# Mutations in a minibinder against a Bacillales spermine/spermidine synthase

This site on spermine/spermidine synthase from Bacillales mixes aromatic rings, prolines and aliphatic side chains with charged groups, many of them acidic. A binder must cover the nonpolar surfaces while leaving the charges solvated or paired. The starting design, a 66-residue minibinder, approaches the site with two helices.

Target sequence: MNDYDVPVEVIERAETLCGEIQLQRRGKHFEVISNGTFLMATYNGESERLLVRSALNHAKSCESVLIGGLGVGFSLQEALKHERVRTVTVVEIEQKVIEWNRSVLAPVSGHALSHPKTRLIHDDLVKWLFQTDETFDLICLDIDNGPDWKVFDANGTLYDDTGLARLRSRLKPGGCLTFWSATPSPEFVVRLERFYGNVQTFEVPQQSGVPDYIFLIQNG

Starting binder sequence: GPLTRLDQLYVKALEWLARAMATLRARLADPSVSGREKFRDRFKLAMFALVYREFRRRLDESRAAN

Backbone model:
Amino acid sequence: MNDYDVPVEVIERAETLCGEIQLQRRGKHFEVISNGTFLMATYNGESERLLVRSALNHAKSCESVLIGGLGVGFSLQEALKHERVRTVTVVEIEQKVIEWNRSVLAPVSGHALSHPKTRLIHDDLVKWLFQTDETFDLICLDIDNGPDWKVFDANGTLYDDTGLARLRSRLKPGGCLTFWSATPSPEFVVRLERFYGNVQTFEVPQQSGVPDYIFLIQNG
Amino acid sequence: GPLTRLDQLYVKALEWLARAMATLRARLADPSVSGREKFRDRFKLAMFALVYREFRRRLDESRAAN
């Protein structure tokens, strides 16, 4: 049976430390698949942009930005648009995602990885966060499918008390912390409220009618 | 005992997940929804079903302990 969509073209399939990852094109859009699981695509960046924009709108200062997870570069692109942002640090674990964002995906983000304000760190976000002495005005996290989907147990550490304490220690006074989630995340919301004393929740409409969520915390 | 704030949030989240899964199932059955969109819908539906089961379990345990 014929599909009315534009055919898929596989661009690259590779083995990584986390298993198989595949980049494929459908018309003007790209899709990234990991171990048969859909990870990211270029169709709609609204959630990724709001993850950063909500933090920019609520923080007292926005000179230093940390983005956990590169994706297809929408969050990074959004941060770079703001003139007062001086440095955007992006942590990405997957070498192939980095390579694609420097090549096939580069136009999608407006070549955000080559921007002079961009600092890319190829590392495990959790490991890097527990080792760094740096602090940030904004910390924006788009990792996995959010706190309710713990596909990778190691990444779940950022959503528990130890991870939240570490994130708080890396957040400058007056700064903002944001999380993306595919679901409403009730246990996580209660944990954030208990730990930080506030949480704002933004529901992000999607074309499918099934929204995403952004949780925002203001540090002072 | 009375529902905690967390219990109330789980109830609302379960209602949300049920509606979201119903929406996705309807889209999978709709011939006007593209195969590309159905691929993404199937992934989300599978994820939401697992999250629903876990949230139901946590709520049931919390309410039984009260």

All structures here are models, and all binding effects are predicted from them rather than measured. Each candidate is made from the running best, initially the starting design.

(1) The S34R variant is predicted to associate about as readily as the running best. In this binder loop, serine and arginine alike only graze target Asp3, so the added charge finds no firm partner. The mutation is not kept.

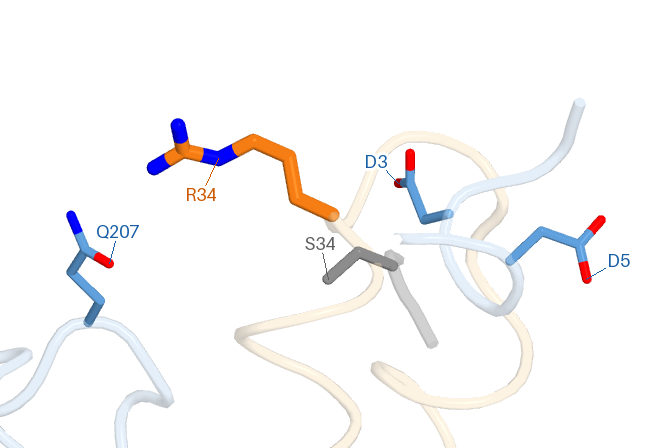
S34R near target Asp3, Asp5 and Gln207, with the old side chain gray, the new one orange and target residues blue. In every panel, a dashed line is a polar contact in that particular model; the discussion ignores those that don't recur across predictions.

(2) Predicted binding after W16I is weaker. In binder helix 1, Trp16 lies against target Thr183, Pro184, Val210, Pro211 and Tyr213, and hydrogen-bonds to that tyrosine. Isoleucine retains only Val210, which binder Thr23 and Leu24 cease to touch. It probably lacks the reach to replace the indole, and its side chain cannot hydrogen-bond. Trp16 stays.

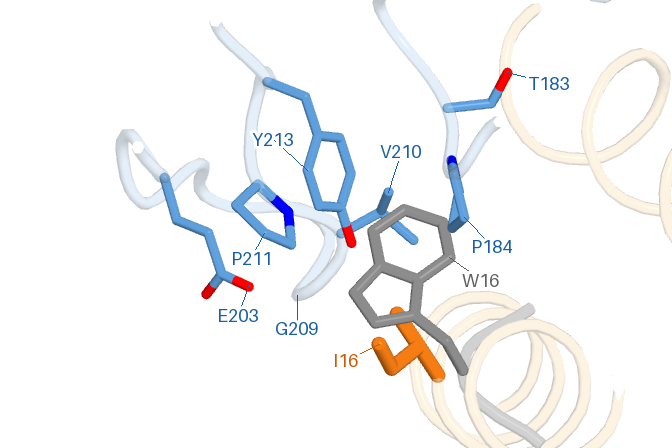
W16I with target Thr183, Pro184, Val210 and Tyr213.

(3) The R36G change seems to help predicted binding. Arg36, in binder helix 2, rests against target Tyr43 and Arg26, placing two positive charges close together. Glycine only brushes target Tyr4 and Arg26. In this setting, relief of repulsion may outweigh the lost packing. This candidate becomes the running best.

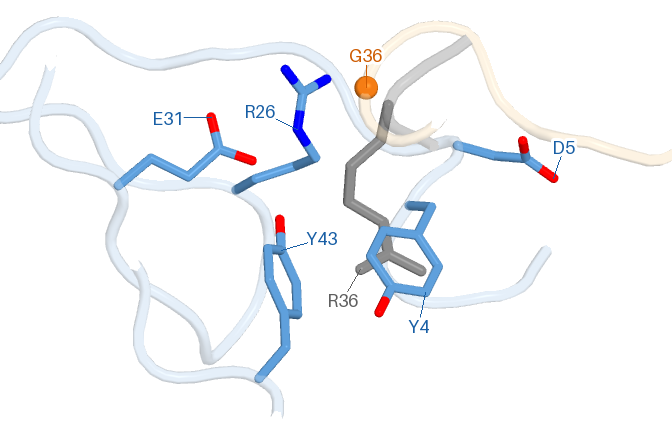
R36G with target Tyr4, Arg26 and Tyr43.

(4) With G36D and F43T, both in helix 2, predicted binding suffers. The aspartate meets target Arg26 without forming a salt bridge. Binder Phe43 covers target Thr37, Phe38 and Asn145, whereas threonine scarcely reaches the first two. Helix 1 also loses contacts with target Pro184 and Pro186. Lost ring packing is a plausible cause, although neither mutation is isolated. Both are dropped.

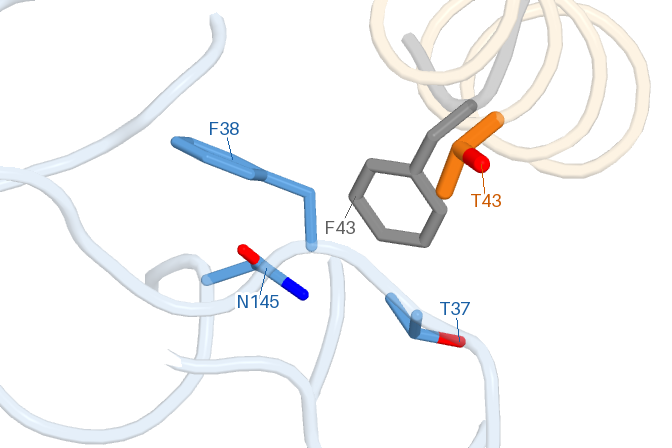
F43T with target Thr37, Phe38 and Asn145.

(5) Benchmarked against the running best, the variant with W16V and G35V ranks about equally for predicted binding. Binder Val16 keeps only target Pro184 from the tryptophan's contacts. In helix 2, the Val35 backbone hydrogen-bonds to target Asp5, and binder Arg40 reaches target Tyr43. These gains may offset the missing indole. Neither mutation is kept.

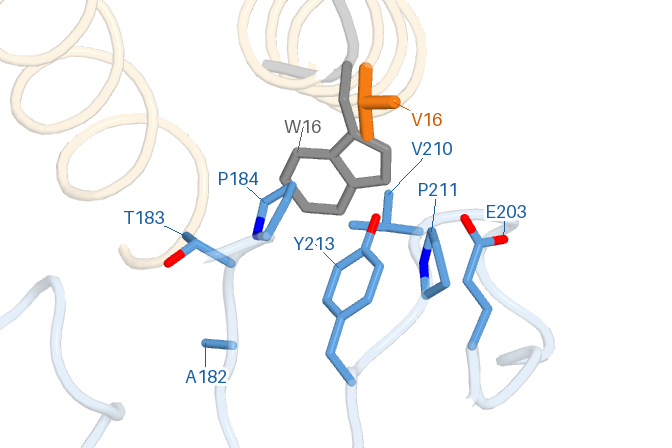
W16V with target Thr183, Pro184, Pro211 and Tyr213.

(6) What T23Y and S34V produce is weaker predicted binding. In binder helix 1, Tyr23 keeps the threonine's contact with target Val210 and adds Gly209. Binder Ser34, which rests on target Tyr4 in the running best, gives way to a valine with no lasting partner. The loss in the loop or the tyrosine's bulk could be responsible. Both mutations are dropped.

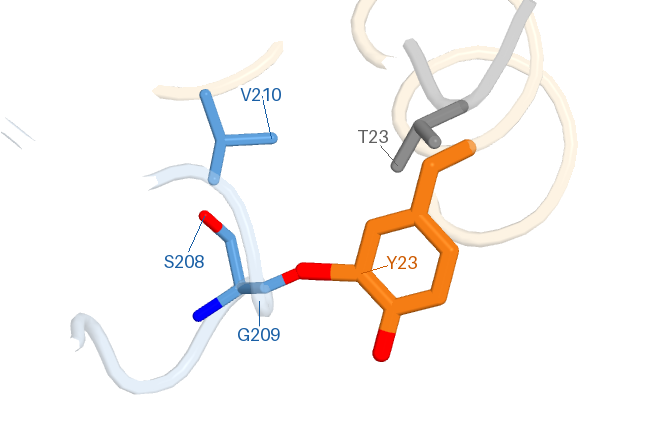
T23Y with target Ser208, Gly209 and Val210.

(7) The variant with L50Y and R58H, both in helix 2, is expected to associate about as readily as the running best. Tyrosine replaces leucine against target Trp149, which binder Val51 now also meets. Histidine gives up the arginine's salt bridge to target Glu187. The effects may cancel or each be small, and the running best stands.

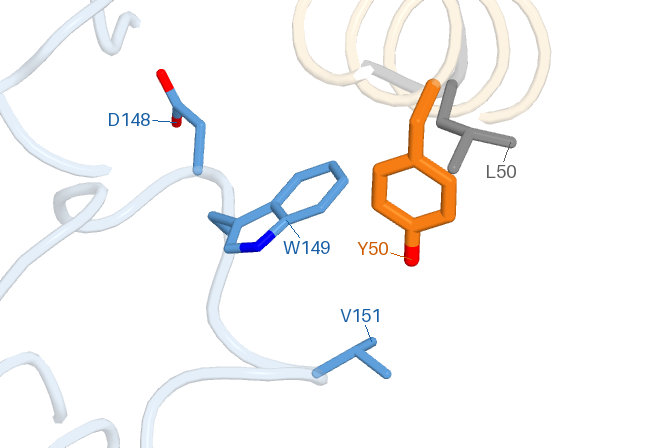
L50Y with target Asp148, Trp149 and Val151.

(8) Computed binding after A20V and L50G is about the same. In helix 1, valine touches target Val210 as alanine does, while glycine in helix 2 abandons target Trp149. Binder Trp16 and Thr23 lose target Val210, binder Lys44 loses its salt bridge to target Asp212, and binder Arg40 gains target Tyr43. The contacts do not explain why these losses are tolerated. Neither mutation is kept.

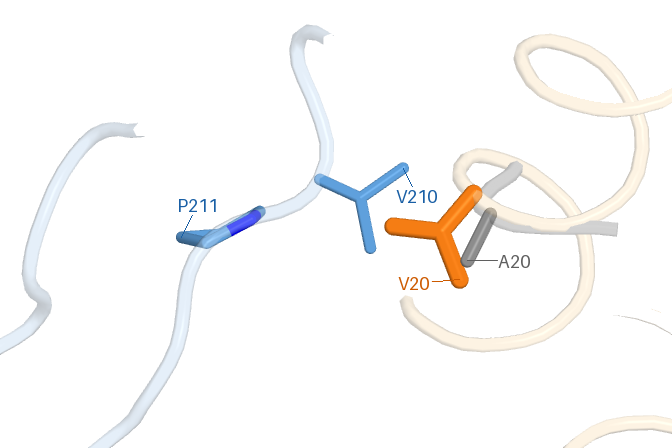
A20V with target Val210 and Pro211.

(9) The V51M change seems to do little to predicted binding. Val51, in binder helix 2, only skims target Asp148, whereas the longer methionine reaches target Trp149 and Thr183. Binder Arg40 gains target Tyr43, but binder Leu6 and Ala13 lose target Pro186 and Pro184, respectively. Packing may simply shift between the helices. Val51 stays.

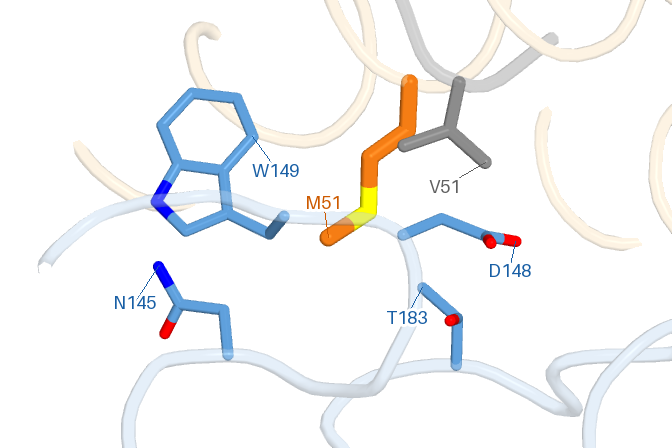
V51M with target Asp148, Trp149 and Thr183.

(10) With A13F and G36R, predicted binding improves. In binder helix 1, Phe13 keeps the alanine's contacts with target Pro184 and Pro186 and extends to Asp148 and Thr183. The restored binder Arg36 meets target Tyr4, Arg26 and Tyr43. Binder Leu9 gains target Val190 and binder Glu54 gains target Val151, while helix 1 loses a salt bridge to target Glu193 and other contacts with Pro186. Aromatic rings stack well on proline, and removing Arg36 is favorable in candidate 3, which makes the ring a plausible but unproven contributor. Both mutations enter the running best.

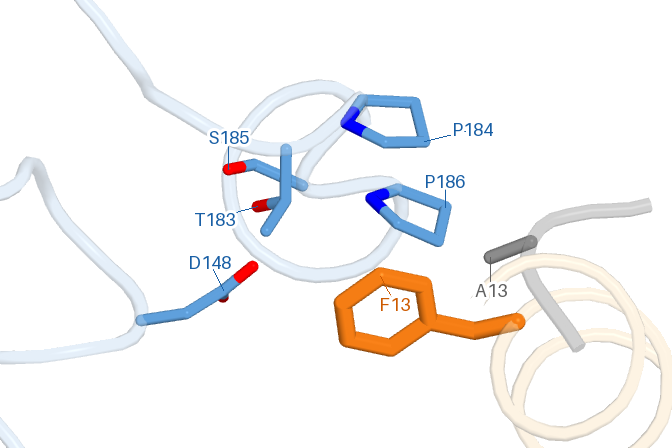
A13F with target Asp148, Thr183, Pro184 and Pro186.

(11) Against the running best, the variant with W16V and S32A ranks lower for predicted binding. Binder loop position 32 has no persistent target contact before or after. Valine again retains only target Pro184, losing the hydrogen bond to target Tyr213. Unlike in candidate 5, nothing appears to compensate, and a backbone hydrogen bond from binder Gly35 to target Asp5 also disappears. Both mutations are dropped.

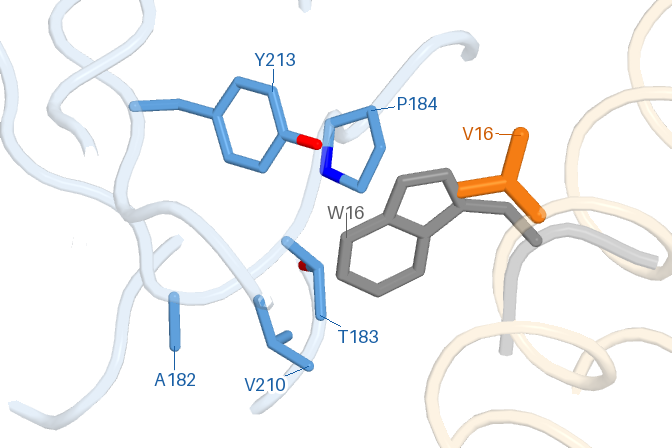
W16V with target Thr183, Pro184, Val210 and Tyr213.

(12) What F43L produces is essentially unaltered predicted binding. Leucine exchanges the ring's contacts with target Thr37 and Phe38 for Leu39. Binder Glu37 hydrogen-bonds to target Gln207 and binder Arg40 meets target Tyr43, while binder Gly35 loses its bond to target Asp5. A sizeable nonpolar side chain may be enough here, but Phe43 stays.

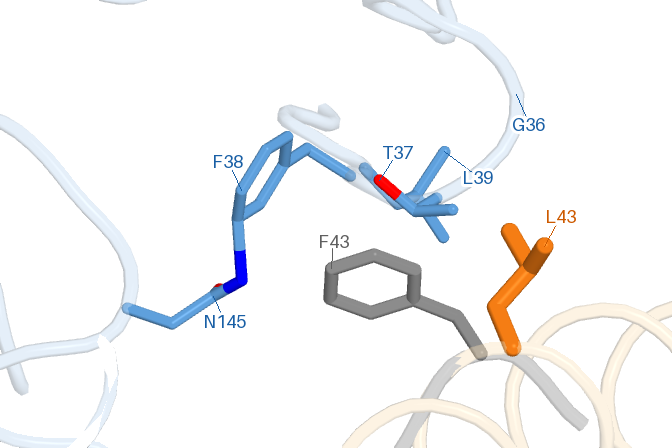
F43L with target Thr37, Phe38 and Leu39.

(13) The variant with A20L and F55N is predicted to associate far less readily than the running best. Beforehand, binder Ala20 sits against target Val210, and Phe55 in helix 2 against target Asp148 and Glu187. The variant cannot be placed reliably on the target, so its contacts are unknown. Crowding by leucine and loss of aromatic packing are both possible causes. Neither mutation is kept.

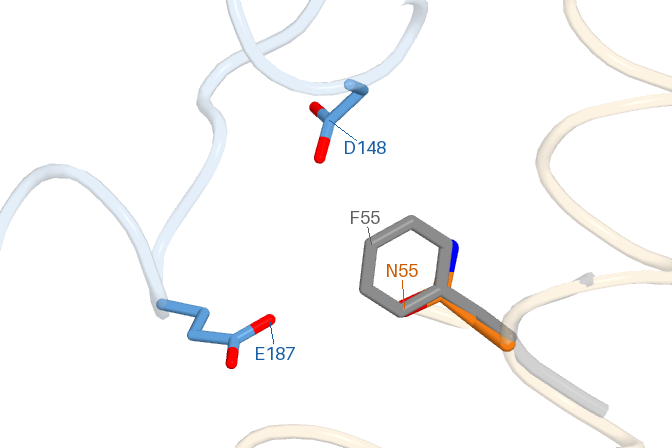
F55N with target Asp148 and Glu187.

(14) Modelled binding after L9F is far weaker. Leu9, in binder helix 1, fits against target Pro186, Glu187 and Val190, while phenylalanine keeps only Val190. Binder Tyr10 loses target Glu187, and binder Gly35 loses its bond to target Asp5. The rigid ring probably fits poorly and shifts the binder. Leu9 stays.

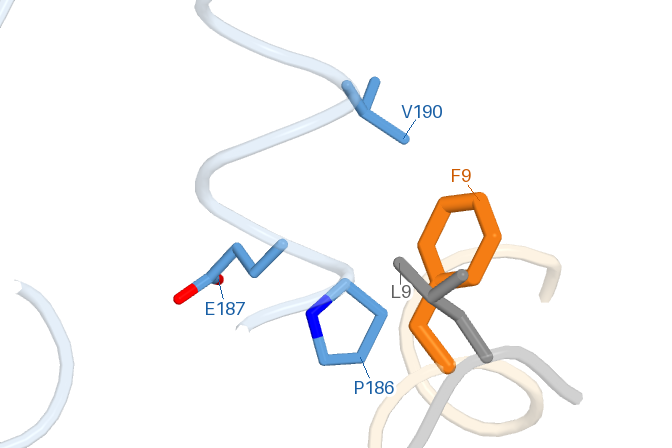
L9F with target Pro186, Glu187 and Val190.

(15) Together, L24F and R40Q seem to help predicted binding. In binder helix 1, Phe24 lies on target Val210 as leucine does. In helix 2, Arg40 only grazes target Phe38, whereas glutamine settles against target Leu39 and Tyr43. Binder Phe43 also gains target Ile33. A shorter, neutral side chain may suit this largely nonpolar patch, though the new ring could contribute too. Both mutations are kept.

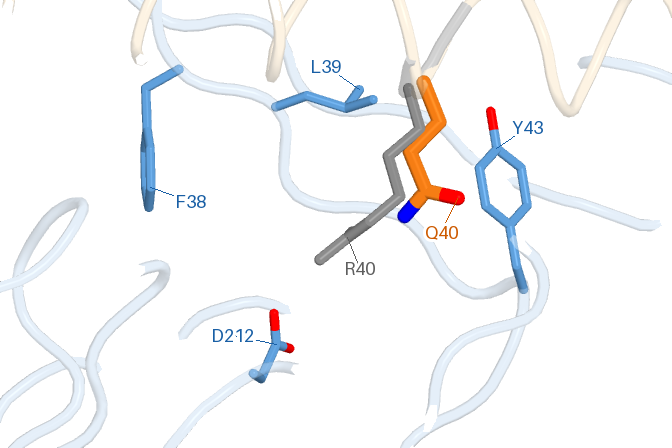
R40Q with target Phe38, Leu39, Tyr43 and Asp212.

Candidate 15 is the overall best, with predicted binding far better than that of the start. It carries A13F, L24F and R40Q, position 36 having returned to arginine.

Final binder sequence: GPLTRLDQLYVKFLEWLARAMATFRARLADPSVSGREKFQDRFKLAMFALVYREFRRRLDESRAAN

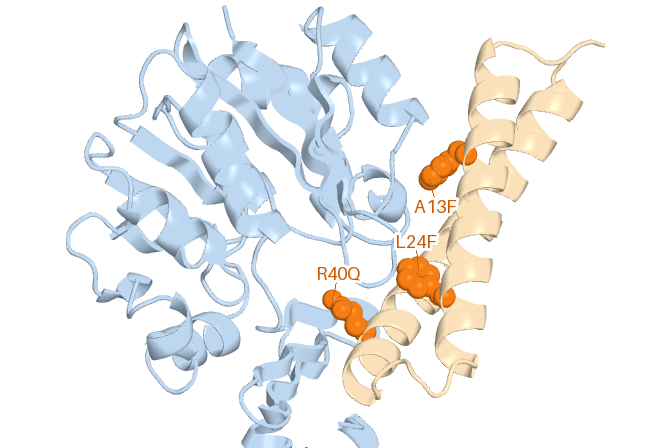
The final complex, with the target pale blue, the binder pale orange and side chains that differ from the start as orange spheres.

The predictions favor broad, mostly nonpolar packing from both helices. On binder helix 1, this means aromatic residues at 13 and 16 over target Thr183 and Pro184, with the tryptophan extending to target Tyr213. Leucine suits position 9, while alanine at 20 and phenylalanine at 24 meet target Val210. On helix 2, the favored design has neutral glutamine at 40 and a large hydrophobic residue at 43, against the target strand around Leu39. Binder Met47 and Phe48 add packing and Lys44 pairs with target Asp212, though these positions are untested. Binder positions 50, 51 and 58 appear more tolerant, and the preference at 36 may depend on context.

The predictions disfavor phenylalanine at 9, shrinking Trp16 without compensating contacts, and the pairs A20L with F55N, G36D with F43T, and T23Y with S34V.